# Substitutions in a nanobody against an S24 family peptidase

The target is an S24 family peptidase from Muribaculaceae.

Target sequence: CERFPVITTFPAYDFTIKIEGDSMAPDYLSGDELACRFVDDPANIKWGEPHILDTRDGVVFKIPYFGGDQIMCRSINPDGPSFLVDCADVLHVASIVGFTRQLQP

Starting nanobody, numbered sequentially along the chain: QVQLQESGGGLVQAGGSLRLSCKASGITVSSLNMTWYRQAPGKERELVALISRSGSTFTVDSVKGRFTISRDNVQNTVYLEMNNLKPEDTAVYYCNANIGNDEDNYWGQGTQVTVSS

A model of the two together, with the target as the first chain:
Amino acid sequence: CERFPVITTFPAYDFTIKIEGDSMAPDYLSGDELACRFVDDPANIKWGEPHILDTRDGVVFKIPYFGGDQIMCRSINPDGPSFLVDCADVLHVASIVGFTRQLQP
Amino acid sequence: QVQLQESGGGLVQAGGSLRLSCKASGITVSSLNMTWYRQAPGKERELVALISRSGSTFTVDSVKGRFTISRDNVQNTVYLEMNNLKPEDTAVYYCNANIGNDEDNYWGQGTQVTVSS
Repeated sequence: CERFPVITTFPAYDFTIKIEGDSMAPDYLSGDELACRFVDDPANIKWGEPHILDTRDGVVFKIPYFGGDQIMCRSINPDGPSFLVDCADVLHVASIVGFTRQLQP
Repeated sequence: QVQLQESGGGLVQAGGSLRLSCKASGITVSSLNMTWYRQAPGKERELVALISRSGSTFTVDSVKGRFTISRDNVQNTVYLEMNNLKPEDTAVYYCNANIGNDEDNYWGQGTQVTVSS
């Protein structure tokens, strides 16, 4: 059985997740498969860069900005939402190390 | 049907004050993140202030200390109190409601604020 050699060229990652929606367009499109690495230490969050946030209210893919005991989440798409998440409600954070995009379903 | 209706805009002289209102129907403002944006002619829409479901607030640096966002759960309305207005605050102000996902992301039609010098 042959394996398709695409995802093995990414840096080390912990999981993948498929994007739904266009709030991170044009940089990331609906259907993109993100390769993600957990950020174990909050000090290692790269503020202003895309991250996955696993929150009590659901998983979101946004650009986090530091807000003290809160995180300000912004969308790349100007029509996308912006919101605050209490740090106490964040279960996990992951950085994006790569993605793949299929051009047809 | 979800609707957001902004009001309270108008013409004001520099240094003046306005209070914008965003009245919601079909949704409850306390269960959503509520946000004010503005768009000046020829510019992209920019964030101004937001209030989270828990009541936490944020304002951008350019309006910090001058604008205050608040929420009235009885009236199902979100306000933007704008003080010490400057000509660069001239824009169409939009109300947004969301829960952080792309599908529950609602926009109002906007209200014009014009600040003359």

Every structure and every change in binding described here comes from computation, not from measurement.

## S52T

Should S52T be avoided? Yes, predicted binding drops. In the starting design, which is the first parent, Ser52 of CDR2 only grazes the target's Leu84. Threonine keeps the hydroxyl and adds a methyl group, yet the mutant cannot be placed reliably on the target. There may be little room for a branched side chain here, though so faint a contact does not explain the loss. Ser52 stays.

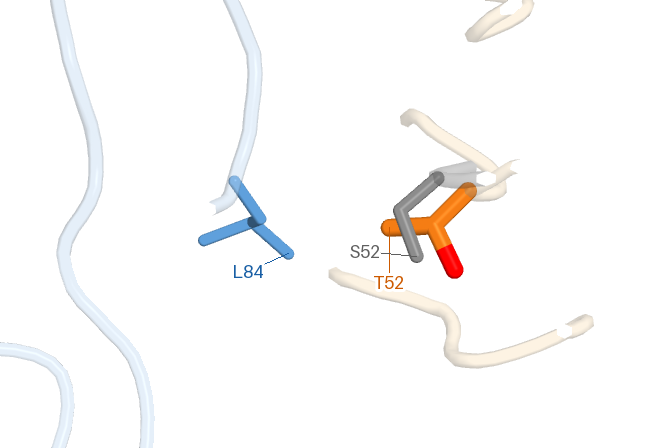
S52T beside the target's Leu84, with the old side chain in gray, the new one in orange and target residues in blue. Here and below, any dashes link polar atoms that lie close in one sampled model; some don't hold up in repeat predictions, and the text doesn't count them.

## G100M

What happens to binding when the nanobody carries G100M? It is predicted to improve. Gly100 in CDR3 has no side chain and only brushes the target's Val60, Lys62, Pro81 and Phe83. Methionine rests against Val60, Phe83 and Asp57. Its long, flexible, nonpolar side chain probably covers hydrophobic surface that glycine leaves bare. This mutant becomes the parent.

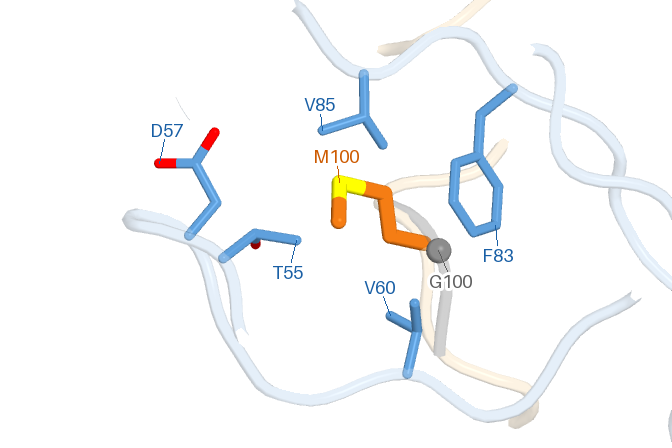
G100M with the target's Thr55, Asp57, Val60, Phe83 and Val85.

## L50F, F58Y and D102T

Is the nanobody a worse binder than the parent after L50F, F58Y and D102T? Yes, it is predicted to bind far worse, and no dependable model of the complex emerges.

In the parent's CDR2, Leu50 nestles against the target's Met72, Ser82, Phe83 and Leu84, while Phe58 lies on Met72 and Leu84. Asp102 in CDR3 hydrogen-bonds to the target's loop at Asp22 and Ser23 and forms a salt bridge with Lys62. The substitutions add bulk at 50, add a hydroxyl at 58 and remove the charge at 102. Any of these could be responsible, and none is kept.

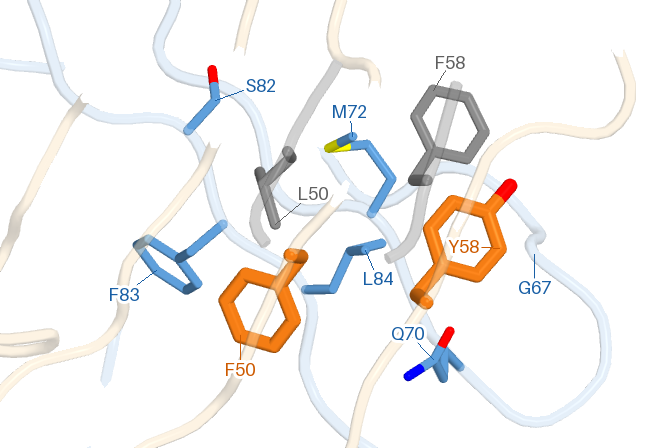
L50F and F58Y near the target's Met72, Ser82, Phe83 and Leu84.

## N98L

Is the N98L mutant a stronger or weaker binder than the parent? Much weaker, by prediction. Asn98 in CDR3 sits against the target's Pro81 and hydrogen-bonds to the backbone of Ser82. Leucine is similar in size, but its side chain cannot form hydrogen bonds, and the mutant's position on the target is uncertain. The amide probably matters because it satisfies a backbone group at the interface, so the parent keeps Asn98.

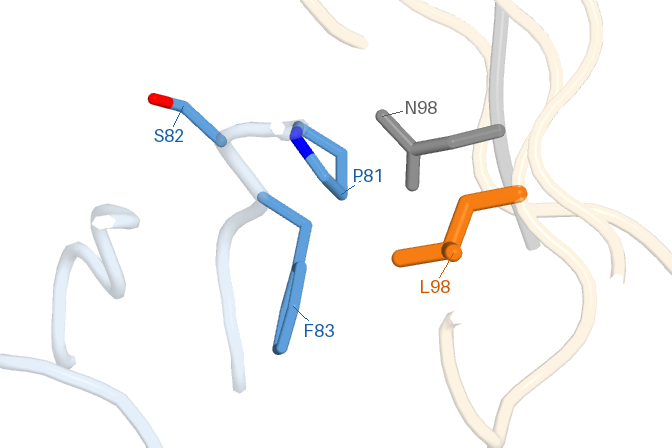
N98L with the target's Pro81, Ser82 and Phe83.

## N105S

Relative to the parent, is the N105S mutant a tighter or a looser binder? It is expected to be far looser. Asn105 in CDR3 hydrogen-bonds to the backbone of the target's Asp79 and leans on Pro81. With serine there, the modelling finds no convincing way to bind. Serine is also polar, but it may be too short to make the same bond and cover the proline. The substitution is dropped.

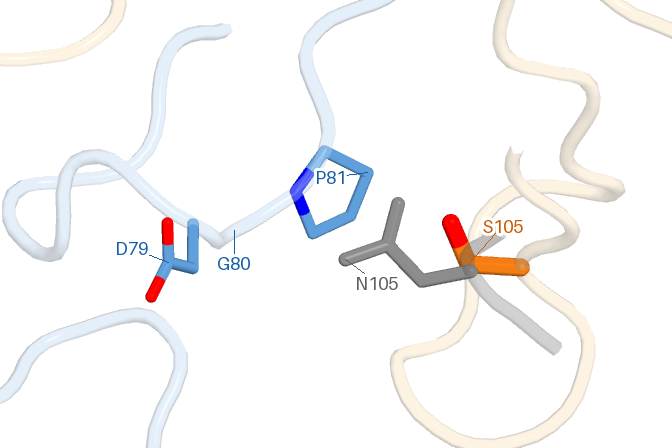
N105S beside the target's Asp79, Gly80 and Pro81.

## N33H, S56R and I99L

In which direction does binding move with N33H, S56R and I99L? Upward: predicted binding improves. The clearest change is in CDR2, where Ser56 hydrogen-bonds to the target's Gln70 in the parent. Arg56 lies along Gln70 and reaches on to form salt bridges with Asp69 and Asp86, acidic residues that suit a long, positively charged side chain.

His33 in CDR1 contacts the target's Phe83, as Asn33 does, and neither isoleucine nor leucine at 99 in CDR3 touches the target consistently. The salt bridges are a plausible source of the gain, but no mutant tests the arginine alone. All three substitutions pass into the new parent.

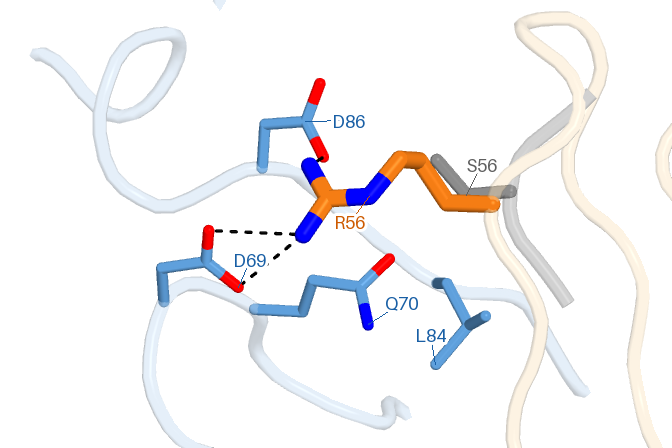
S56R with the target's Asp69, Gln70, Leu84 and Asp86.

## L50V, N98T and N105R

Should the combination of L50V, N98T and N105R be avoided? Yes, predicted binding falls sharply, and the mutant has no trustworthy placement. Valine shortens the side chain that meets the target's Met72 and Ser82 through Leu84. Threonine and arginine replace the asparagines that bond to the target's backbone at Ser82 and Asp79. With all three changed together, the blame cannot be divided. The parent is unchanged.

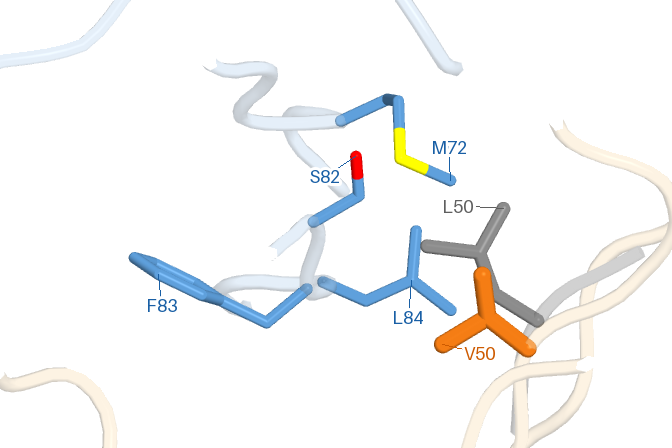
L50V with the target's Met72, Ser82, Phe83 and Leu84.

## N105E

What does N105E do to binding? Binding deteriorates in the prediction. Glu105 lies against the target's Gly80 and Pro81 but lacks asparagine's hydrogen bond to the Asp79 backbone. A carboxylate cannot donate a hydrogen bond, and this one sits near an acidic residue, which may explain the poorer fit.

The effects also spread. The nanobody's Trp107 loses its own bond to the Asp79 backbone, and Asp102, though no longer close to the like charge of the target's Asp22, loses its salt bridge with Lys62. Asn105 is retained.

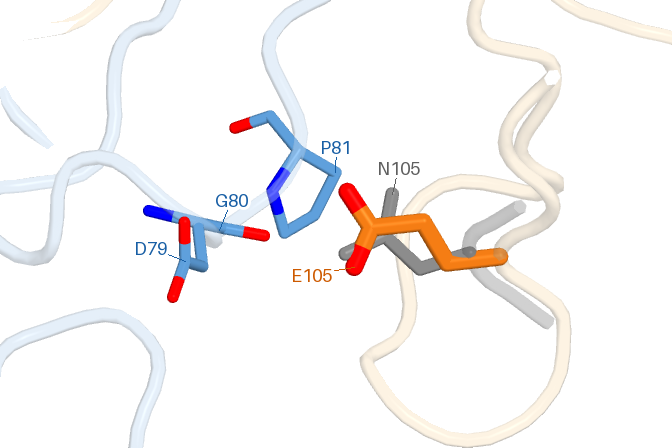
N105E beside the target's Asp79, Gly80 and Pro81.

## M100L

Does M100L make the nanobody a worse binder than the parent? Yes, much worse according to the prediction. Met100 lies across the target's Asp57, Val60 and Phe83, whereas the leucine mutant yields no reliable complex. Both residues are hydrophobic, so the difference probably lies in shape, since leucine is shorter and forks at its tip. Methionine stays.

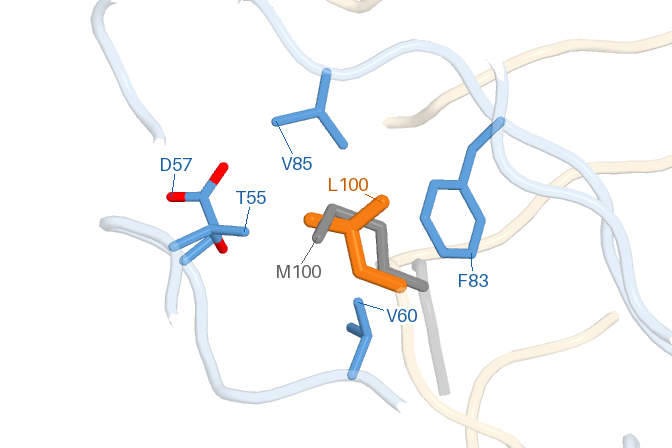
M100L with the target's Thr55, Asp57, Val60, Phe83 and Val85.

## M100V

Is the M100V mutant stronger or weaker than the parent? It is computed to be far weaker. Valine still touches the target's Asp57, Val60 and Phe83, just as methionine does, so the contacts alone do not account for the drop. A short, branched side chain may meet the same neighbors while filling the space between them less well. Met100 again remains.

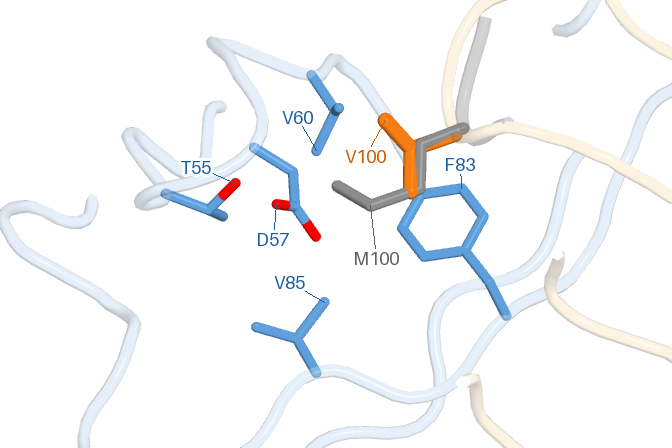
M100V with the target's Thr55, Asp57, Val60, Phe83 and Val85.

## L50Y, F58L and D102S

Do L50Y, F58L and D102S together give a tighter or a looser binder than the parent? Far looser, the prediction says, with no well-defined arrangement of the two proteins. Tyrosine puts a large ring where Leu50 fits against the target's Met72 and Phe83, and leucine removes the ring at 58, next to Met72 and Leu84. Serine at 102 cannot supply aspartate's salt bridge with the target's Lys62. This mutant cannot tell us which change does the harm, and the set is discarded.

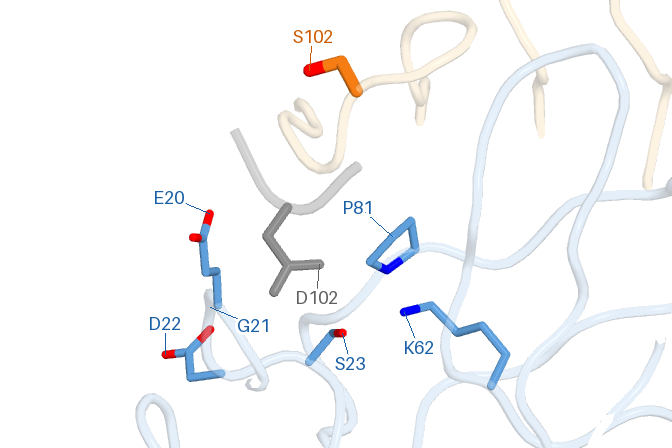
D102S laid onto the parent's pose, with the target's Glu20, Gly21, Asp22, Ser23 and Lys62.

## F58L

Which way does binding shift with F58L alone? Upward: it is predicted to improve. Phe58 touches the target's Met72 and Leu84, while Leu58 touches only Leu84. Losing a contact does not explain a gain, though the smaller side chain may sit more comfortably on this strand.

The result suggests that the previous mutant's drop involves L50Y or D102S, and shows how a combination can hide a useful substitution. F58L joins the parent.

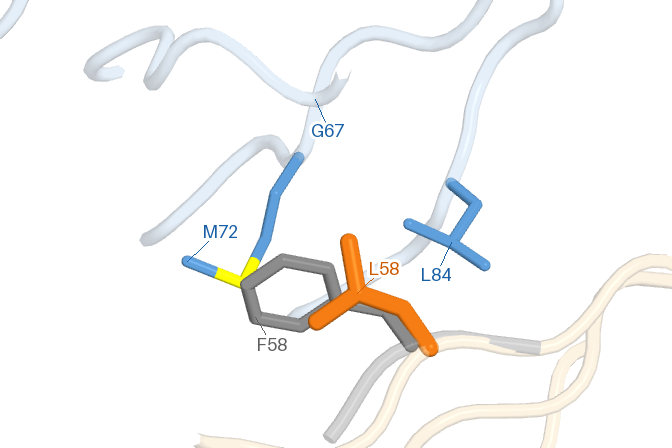
F58L with the target's Gly67, Met72 and Leu84.

## H33M, T35H and L50N

Should H33M, T35H and L50N be avoided as a set? Yes, computed binding drops steeply, and the nanobody shifts on the target. Met33 keeps the contact with the target's Phe83. His35, also in CDR1, now meets Phe83 too, but gives up threonine's hydrogen bond to the Ser82 backbone. Asn50 stays against Phe83 and Leu84 and bonds to the Leu84 backbone, while losing Met72 and Ser82.

In the framework, Leu47 gains contact with the target's Phe83 and Leu84, Tyr37 moves its hydrogen bond to the Ser82 backbone, and Arg45 loses its hold on Pro78 and Asp79. The new contacts apparently do not make up for the old ones, and the parent stands.

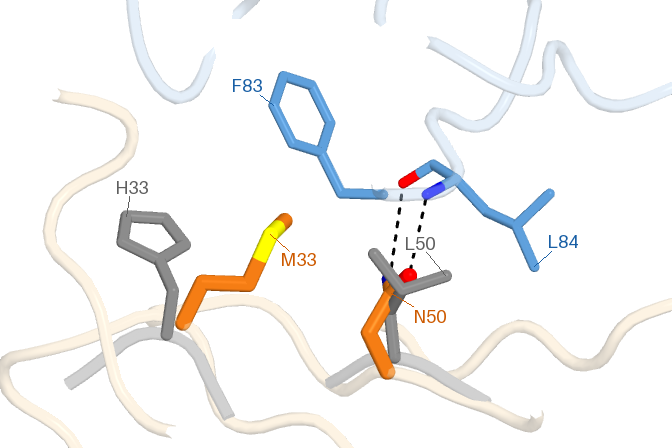
L50N and H33M near the target's Phe83 and Leu84, with the parent laid onto the mutant's pose.

## M100L with Leu58 in place

What happens to binding when M100L is made in the parent that carries Leu58? It is expected to deteriorate. This time the complex can be modelled, and Leu100 touches the target's Phe83 but not Asp57 or Val60. That supports the idea that methionine's length and flexibility let it span this patch. Met100 is kept.

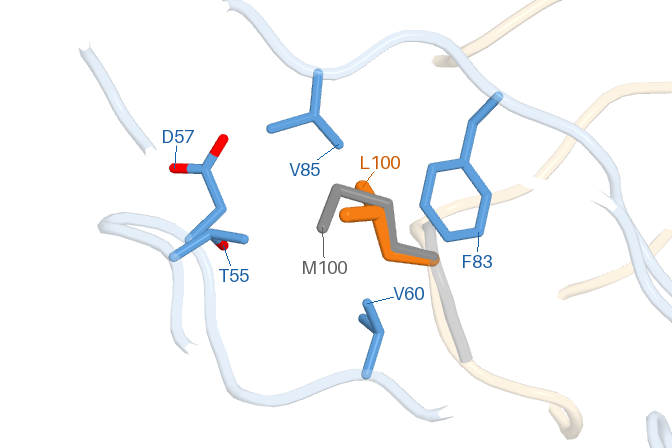
M100L in the Leu58 parent, with the target's Thr55, Asp57, Val60, Phe83 and Val85.

## T57F, N101M and N105H

Is the nanobody a worse binder than the parent after T57F, N101M and N105H? Yes, it is modelled as binding worse. Thr57 in CDR2 makes a backbone hydrogen bond with the target's Gln70, whereas Phe57 only skims Gln70 and Leu84. In CDR3, Met101 trades a faint touch on the target's Pro81 for contact with Gly58. His105 preserves both the bond to the Asp79 backbone and the contact with Pro81.

The nanobody's Arg45 also loses its bond to the target's Pro78 backbone. The missing hydrogen bonds may explain the decline, but no single substitution can be blamed, and none is carried forward.

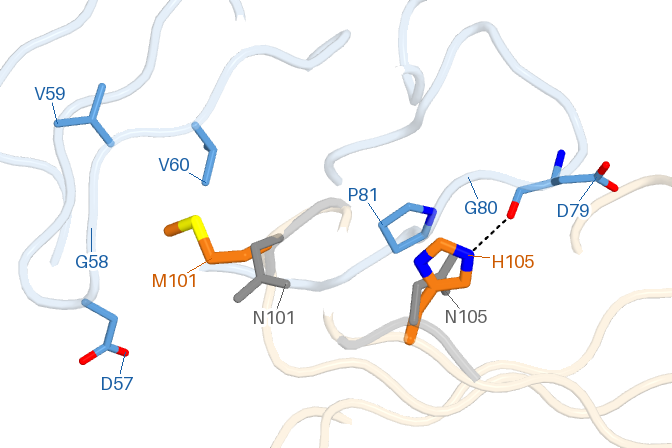
N105H and N101M with the target's Asp57 through Val60 and Asp79 through Pro81.

## D102R

Is the D102R mutant a stronger or weaker binder than the parent? Weaker, as predicted. Asp102 fits against the target's Gly21 and Ser23, hydrogen-bonds to Ser23 and to the backbone of Asp22 and Ser23, and pairs with Lys62. Arginine might seem a natural partner for the nearby Asp22, but it merely brushes that residue and keeps none of the other contacts. The nanobody's Leu47 also loses touch with the target's Met72.

Aspartate's hydrogen bonds and salt bridge appear to outweigh any repulsion from Asp22, so it stays.

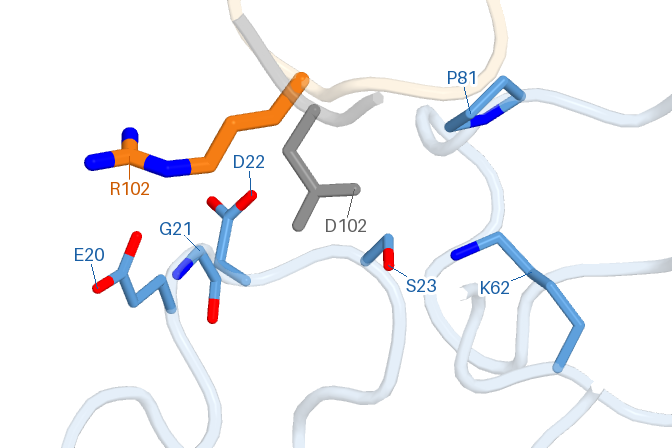
D102R with the target's Glu20, Gly21, Asp22, Ser23 and Lys62.

## The resulting design

The best design carries N33H, S56R, F58L, I99L and G100M. It is predicted to bind far better than the starting nanobody, and its modelled interface is moderately confident.

Final sequence: QVQLQESGGGLVQAGGSLRLSCKASGITVSSLHMTWYRQAPGKERELVALISRSGRTLTVDSVKGRFTISRDNVQNTVYLEMNNLKPEDTAVYYCNANLMNDEDNYWGQGTQVTVSS

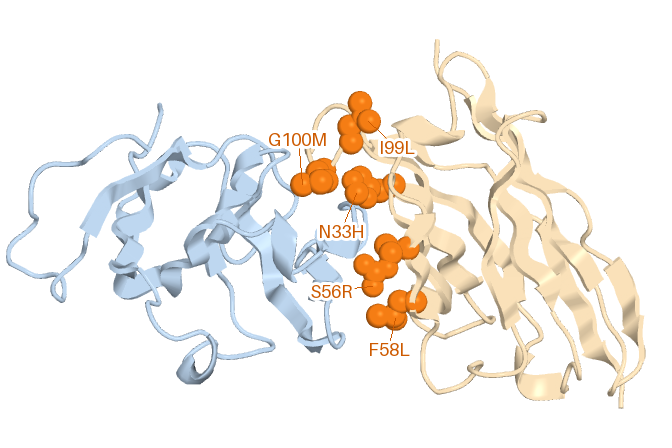
The whole final complex, with the target in pale blue, the nanobody in pale orange and the side chains that differ from the start as orange spheres.

## What this target wants from a binder

The predictions favor hydrophobic side chains of particular shapes around the target's Phe83 and Leu84. Methionine at nanobody position 100 does better than glycine, leucine or valine, and leucine at 58 does better than phenylalanine. Leu50 lies at the center of this surface. Every mutant that replaces it fares far worse, although each carries other substitutions too.

Along the target's stretch from Pro78 to Ser82, the predictions favor hydrogen bonds, mostly to the backbone. The nanobody's Asn98 and Asn105 supply these, supported by Thr35, Tyr37, Arg45 and Trp107.

Around the edges, the favored design pairs opposite charges: its Asp102 with the target's Lys62, Arg45 with Asp79, Arg53 with Asp57, and Arg56 with Asp69 and Asp86. Of these, only Asp102 is tested by a single substitution.

The predictions argue against threonine at 52, leucine at 98, shorter branched side chains at 100, arginine at 102, and serine or glutamate at 105.